# Substitutions in an antibody Fv against a Bradyrhizobium DUF2190 protein

The surface this antibody covers on its target, a DUF2190 family protein from Bradyrhizobium, consists of short stretches of strand and adjoining loops, rich in small and polar residues. All structures and binding outcomes here are computed predictions, not measurements.

Target sequence: MAALSNLVNITARLADISAASTAYVASPVTGKLYSASSCLQGGITGSDCTWSMTINGVAVANSTVTVTASGSAAGDVDSIDFGQFDPPLVNKGDTLGFVSAGESSTTAAAQFSAVVRV

Starting Fv: VH: QVQLQQPGTDLVKPGASVKLSCKASGYTFTNDFLHWVKQRPGQGLEWIGNIFPENGNANQNEKFKNKATLTVDKSSSTAYMHLSSLTSEDSAVYYCAIWRDFIFYWGQGTTLTVSS VL: DIVMTQSQKFMSTSVGDRVSVTCKASQNVEGFLAWYQQKPGQSPKALIYSASKRVSGVPDRFTGSGSGTDFTLTISDVQSEDLTEYFCEQYVQAPITFGGGTKLEIK

Folding the sequences together gives this model.
């Protein structure tokens, strides 16, 4: 058995991570939320932005991630590893949310990934 | 602009049931969790639960599992909360609210009075 | 359930003053805290999210601070329209819970 055969990747996209916005996606599986990440589709100008996760409309502890504006570019990844905490349970059909905040003067899209360990 | 329209008042008798409505406009109804909150004078605010209109999945405060049932009608962009076996303890203002970007956007509230 | 405590139910102040409203959580809520204003007969309006971030359109005299368990909403240069009720809310754990509220009154 391959060590990674039990990981399911769930993706969502925000059109503007640098401002207040939210993307939701359903989990197709039951498991533990192992990690999550953002991947910039363009550089952020001005101030740093942040994002956090929700499960069923309630925030997830330890899920706030800072995306640094200085030196940012498309392809930049920022992530959180829930394995160093008590990874939350996600049930099949739960709604995962990616919620951003920031005050950038430019629109920057981001692709999000959440990894659920089955 | 997000607008959540609720009837202003409702008067009901103990032991009856009521179905409170929340009509949404100014956003895509299926994109945001819709929440219900109870406010009694002097008792503060209590979260009843939420529902995701896209799939109809509801998540409720344990305290209200046997009191409230949350549903939606996507075709009319309307959320409903059914309250059963009403007592005077159920007299309150009931808000619907959407949670977007870490904050609630509140409806105007329905004042429910349970009286003989 | 996480209990949110606002120890002062009433606070007296004057127009032009600086006032601080406190909120204490019974366990760590990190920065997942919001502040709301509610005028009599009206629905709540959001002021602060993520403990310290101001909602768009909220005057800069409103500031939020704190993390973990101890949070403060500070109103500088109090205006007459600010003499109303404020409450905190945690959103890190279901059930979502609210503070009991603090009413600002004229001195």
């Amino acid at each position: 058995m391959a060590a990674l055969s039990n990981l399911v990747n769930i993706t969502a996209r925000l059109a503007d991570i640098s401002a207040a916005s939210t993307a939701y996606v359903a989990s197709p599986v039951t498991g533990k939320l192992y990690s999550a990440s953002s991947c910039l589709q363009g550089g952020i100008t001005g101030s740093d932005c942040t994002w956090s996760m929700t499960i069923n409309g309630v925030a997830v502890a330890n899920s706030t991630v800072t995306v640094t504006a200085s030196g940012s570019a498309a392809g930049d990844v920022d992530s959180i590893d829930f394995g160093q905490f008590d990874p939350p349970l996600v049930n099949k059909g739960d709604t995962l949310g990616f919620v951003s905040a920031g005050e950038s003067s430019t629109t920057a899209a981001a692709q999000f990934s959440a990894v659920v360990r089955v | 602009q997000v607008q959540l329209q609720q009837p202003g008042t409702d008067l009901v008798k103990p032991g009856a049931s009521v179905k409170l409505s929340c009509k949404a406009s100014g956003y895509t109804f299926t994109n945001d969790f819709l929440h219900w909150v109870k406010q009694r004078p002097g008792q503060g605010l209590e979260w009843i639960g939420n529902i995701f209109p896209e799939n109809g999945n509801a998540n409720q405060n344990e305290k209200f599992k046997n009191k409230a049932t949350l549903t939606v009608d996507k075709s009319s962009s309307t959320a409903y909360m059914h309250l059963s076996s009403l007592t005077s303890e159920d007299s309150a203002v009931y808000y619907c609210a959407i949670w977007r970007d870490f904050i609630f956007y509140w409806g105007q509230g329905t004042t429910l009075t349970v009286s003989s | 359930d996480i209990v949110m405590t606002q120890s002062q139910k009433f606070m007296s102040t004057s127009v032009g003053d600086r006032v601080s409203v406190t909120c204490k959580a019974s366990q760590n809520v990190e920065g997942f805290l919001a502040w709301y204003q509610q005028k009599p007969g009206q629905s709540p309006k959001a002021l602060i999210y993520s403990a310290s971030k101001r909602v768009s359109g909220v005057p800069d005299r409103f500031t939020g601070s704190g993390s973990g368990t101890d949070f403060t909403l500070t109103i500088s240069d109090v205006q007459s329209e600010d003499l109303t009720e404020y409450f905190c809310e945690q959103y890190v754990q279901a059930p979502i819970t609210f503070g009991g509220g603090t009413k600002l009154e004229i001195k």

Residues are numbered sequentially along each chain, not by an antibody numbering scheme. Each step alters the current lead, the best design so far, and is compared with it.

## Step 1: light-chain I96Y

Light-chain I96, in CDR-L3, packs against target V58. The I96Y variant's predicted grip on the target is far looser, so isoleucine stays. The variant cannot be placed reliably, but tyrosine's long, flat ring may be a poor match for a site fitted to a branched aliphatic group.

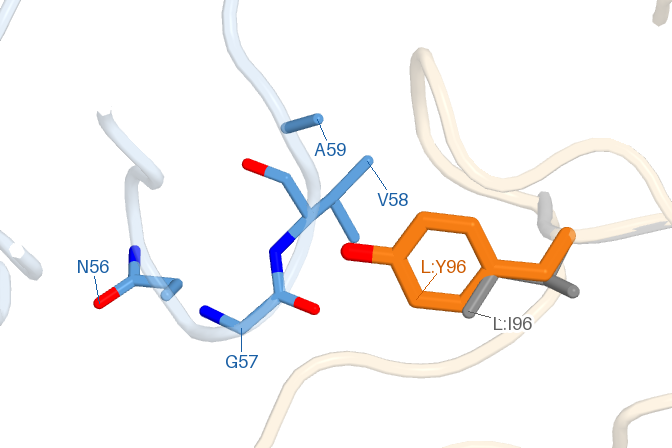
Light-chain I96Y, overlaid on the earlier pose near target N56 to A59, with the old side chain gray, the new one orange and target residues blue. Each close-up shows one of several predicted models, with close polar atoms joined by dashes; only those that persist from model to model count as bonds in the text.

## Step 2: heavy-chain D101S

Heavy-chain D101, in CDR-H3, rests against target A20 and hydrogen bonds to T22 and the backbone of S21. Predicted affinity is much lower with D101S, which is dropped. No dependable pose emerges. Serine's short hydroxyl arm probably cannot replace a carboxylate that accepts several hydrogen bonds at once.

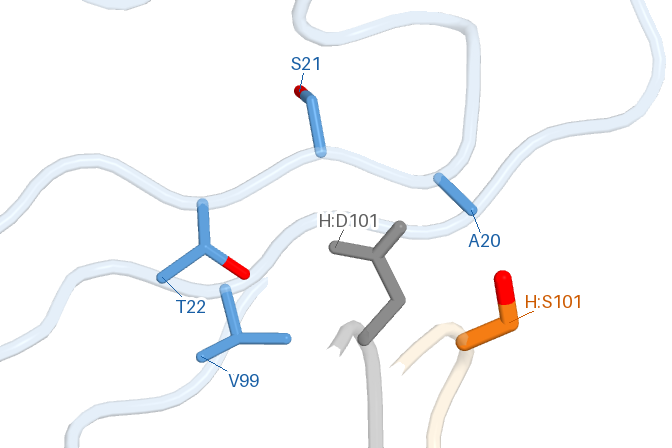
Heavy-chain D101S with target A20, S21, T22 and V99.

## Step 3: heavy-chain F52T

Heavy-chain F52, in CDR-H2, lies against target Y24 and T95. F52T is predicted to be highly detrimental to binding, and phenylalanine is kept. The binding arrangement becomes uncertain, plausibly because threonine is too small to cover both residues.

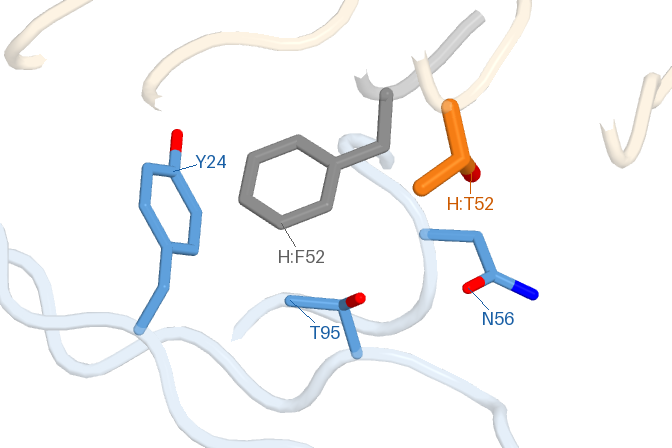
Heavy-chain F52T with target Y24, N56 and T95.

## Step 4: light-chain F32H

Light-chain F32, in CDR-L1, contacts target S52 and A59. The F32H variant shows sharply reduced binding in the prediction and is set aside. Its position on the target is unresolved. Histidine retains a ring, but a smaller, more polar one that is likely costlier to bury.

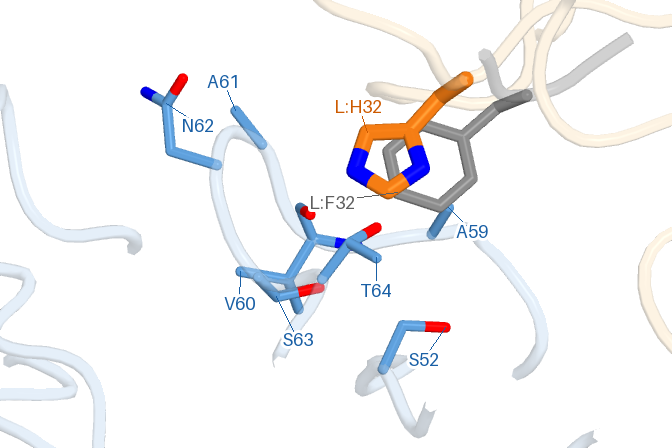
Light-chain F32H with target S52 and A59 to T64.

## Step 5: heavy-chain N57K

Heavy-chain N57, in CDR-H2, only grazes target G93. With N57K in place, predicted binding is stronger, and this variant becomes the current lead. The lysine forms a salt bridge with target D94. Its length and positive charge probably let it use a partner that asparagine leaves unengaged.

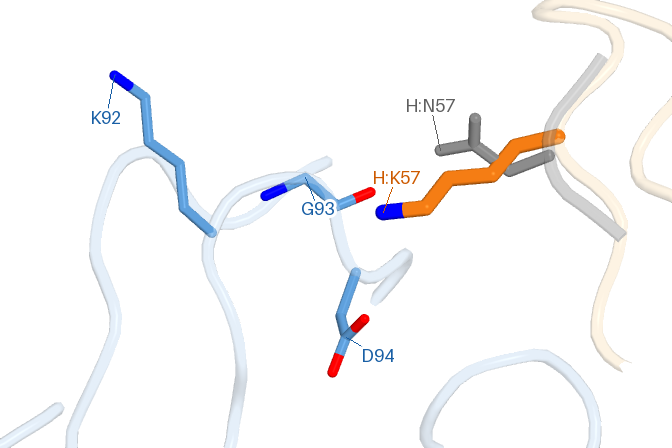
Heavy-chain N57K with target K92, G93 and D94.

## Step 6: heavy-chain N31D

Heavy-chain N31, in CDR-H1, makes marginal contact with target Y24. The N31D variant's modelled grip is much looser, and asparagine remains. The aspartate still just brushes Y24, but heavy-chain D101 loses its hydrogen bond to target T22. The added charge may disturb that site indirectly, although the local contacts do not show how.

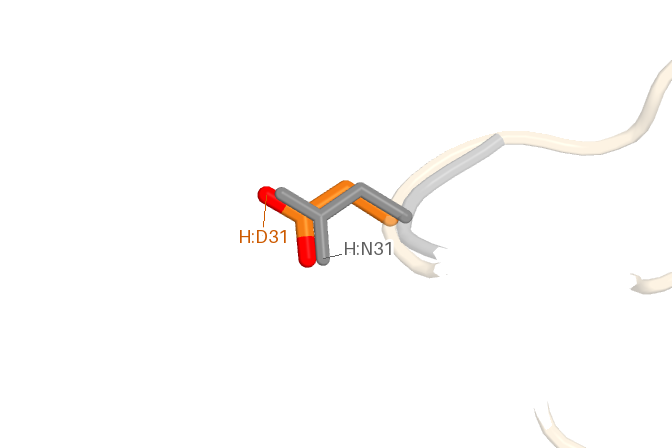
Heavy-chain N31D, with no target residue close enough to draw.

## Step 7: heavy-chain F104M

Heavy-chain F104, in CDR-H3, has no persistent contact with the target. Computed affinity is higher with F104M, which joins N57K in the current lead. Methionine makes no lasting contact either, so the interface does not explain the gain. A more flexible side chain might help the loop settle.

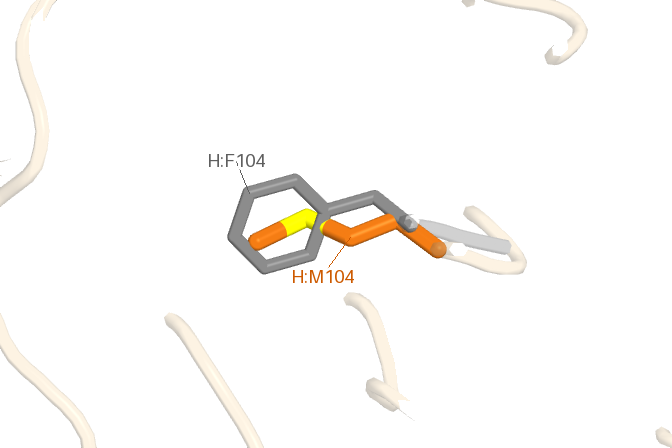
Heavy-chain F104M, with no target residue near enough to be shown.

## Step 8: light-chain A94E

Light-chain A94, in CDR-L3, lightly touches target V58. A94E is predicted to harm binding severely and is not carried forward. The antibody adopts a different pose, with the glutamate against target L4 and forming a salt bridge with R117. A long, charged side chain may be ill suited to the original site, and the new salt bridge evidently does not compensate.

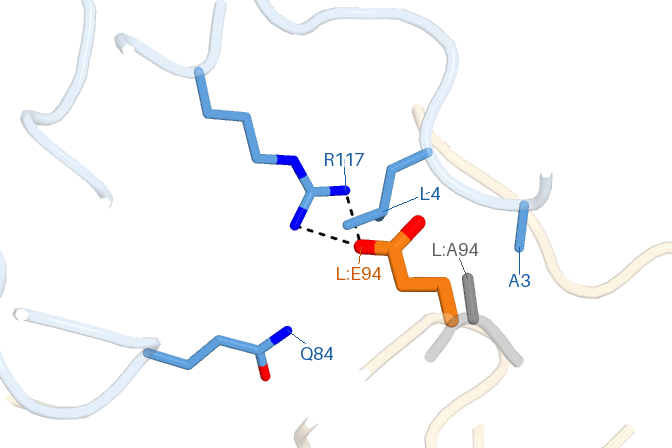
Light-chain A94E, with the old binder overlaid on the new pose near target A3, L4, Q84 and R117.

## Step 9: light-chain I96A

Light-chain I96, still packed against target V58, now becomes alanine. The I96A variant shows greatly reduced predicted binding, so isoleucine is retained. No trustworthy pose is found. Alanine probably leaves a gap, and together with I96Y this suggests a narrow preference for size and shape.

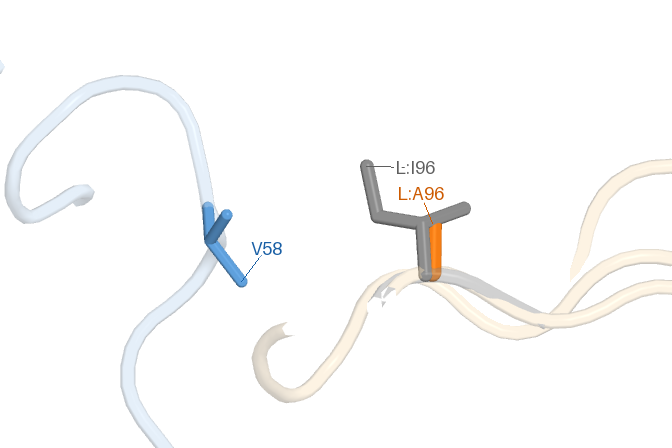
Light-chain I96A, overlaid on the earlier pose beside target V58.

## Step 10: light-chain E30G

Light-chain E30, in CDR-L1, lies against target A61 and hydrogen bonds to the backbone of N62. With E30G in place, binding is expected to be far weaker, and the current lead stands. The variant has no well-defined placement. Glycine offers no side chain to accept the hydrogen bond and may also loosen the loop.

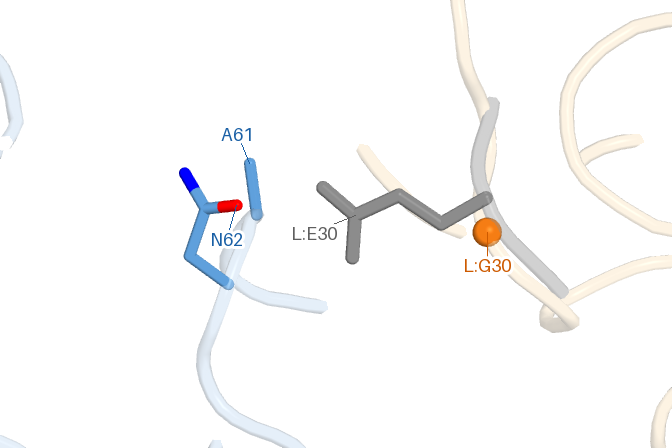
Light-chain E30G, overlaid on the earlier pose beside target A61 and N62.

## Step 11: heavy-chain W99Q

Heavy-chain W99, in CDR-H3, packs against target T54 and V99. The W99Q variant's predicted grip is tighter, and it takes over as the current lead, keeping N57K and F104M. Glutamine contacts target G57 and hydrogen bonds to its backbone, while heavy-chain F102 gains contact with target A59. The slimmer side chain likely satisfies an accessible backbone group and lets the neighboring phenylalanine sit closer.

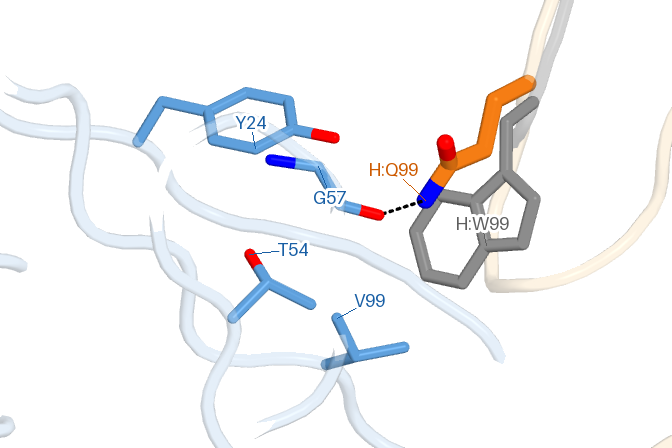
Heavy-chain W99Q with target Y24, T54, G57 and V99.

## Step 12: light-chain E30D

Light-chain E30, which contacts target A61 and the N62 backbone, is shortened by one carbon. Predicted affinity with E30D is similar to the current lead's, so glutamate stays. Aspartate gives up the packing against A61 but preserves the hydrogen bond. Read alongside E30G, this suggests that the bond matters more than the packing.

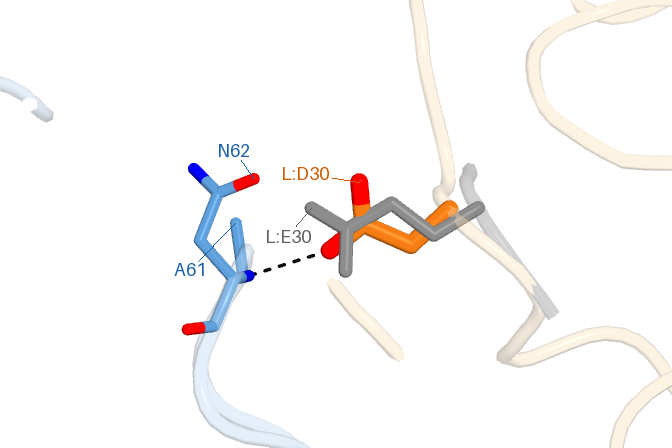
Light-chain E30D with target A61 and N62.

## Step 13: light-chain K53R

Light-chain K53, in CDR-L2, rests on target A101. K53R is predicted to be neutral for binding and is not adopted. Arginine makes the same contact, which either long, basic side chain can apparently supply.

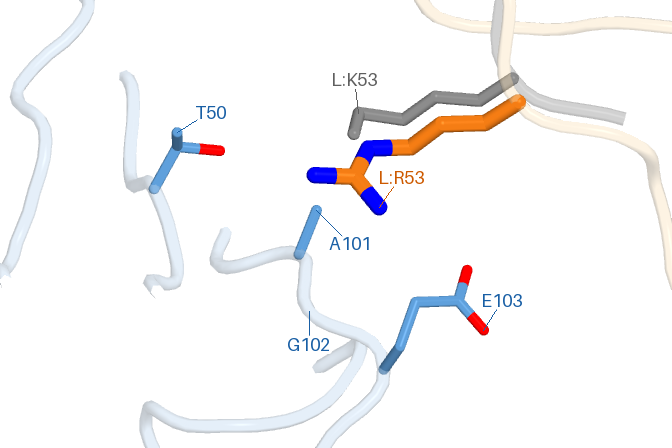
Light-chain K53R with target T50, A101, G102 and E103.

## Step 14: light-chain A94S

Light-chain A94, at the margin of target V58, gains a hydroxyl group. The A94S variant shows essentially unchanged computed binding, and alanine is kept. Serine touches V58 just as lightly. Given the result with glutamate, the site seems to tolerate polarity in a small, uncharged residue.

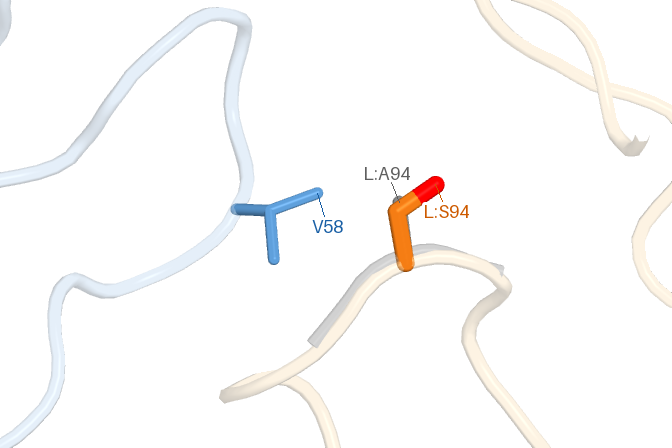
Light-chain A94S beside target V58.

## The final design

The best design overall carries heavy-chain N57K, F104M and W99Q, with the light chain unchanged. It is predicted to bind far better than the starting Fv, and its interface is modelled with confidence.

Final Fv: VH: QVQLQQPGTDLVKPGASVKLSCKASGYTFTNDFLHWVKQRPGQGLEWIGNIFPENGKANQNEKFKNKATLTVDKSSSTAYMHLSSLTSEDSAVYYCAIQRDFIMYWGQGTTLTVSS VL: DIVMTQSQKFMSTSVGDRVSVTCKASQNVEGFLAWYQQKPGQSPKALIYSASKRVSGVPDRFTGSGSGTDFTLTISDVQSEDLTEYFCEQYVQAPITFGGGTKLEIK

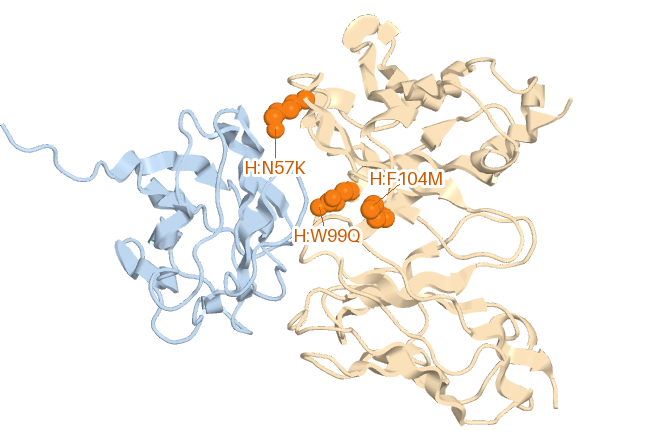
The final complex, with the target pale blue, the binder pale orange and the side chains that differ from the start as orange spheres.

## What this target wants from a binder

The predictions favor nonpolar side chains of well-matched size: heavy-chain F52 on target Y24 and T95, light-chain F32 on target S52 and A59, and light-chain I96 on target V58. Heavy-chain F33 and F102 also pack broadly, and heavy-chain N50 and light-chain Y91 bond to the target backbone, though none of these four is varied.

Around that packing, the predictions favor well-placed polar groups. These are aspartate at heavy-chain 101 for target S21 and T22, either acidic residue at light-chain 30 for the target N62 backbone, glutamine at heavy-chain 99 for the target G57 backbone, and lysine at heavy-chain 57 for target D94. Methionine is preferred to phenylalanine at heavy-chain 104, for unclear reasons. Light-chain 53 accepts lysine or arginine, and light-chain 94 alanine or serine.

The predictions argue against smaller, more polar residues at heavy-chain 52 and light-chain 32, a much larger or smaller one at light-chain 96, and removal of the carboxylate at heavy-chain 101 or light-chain 30. They also disfavor new negative charge at heavy-chain 31 or light-chain 94, even though the original residues there make only slight contact.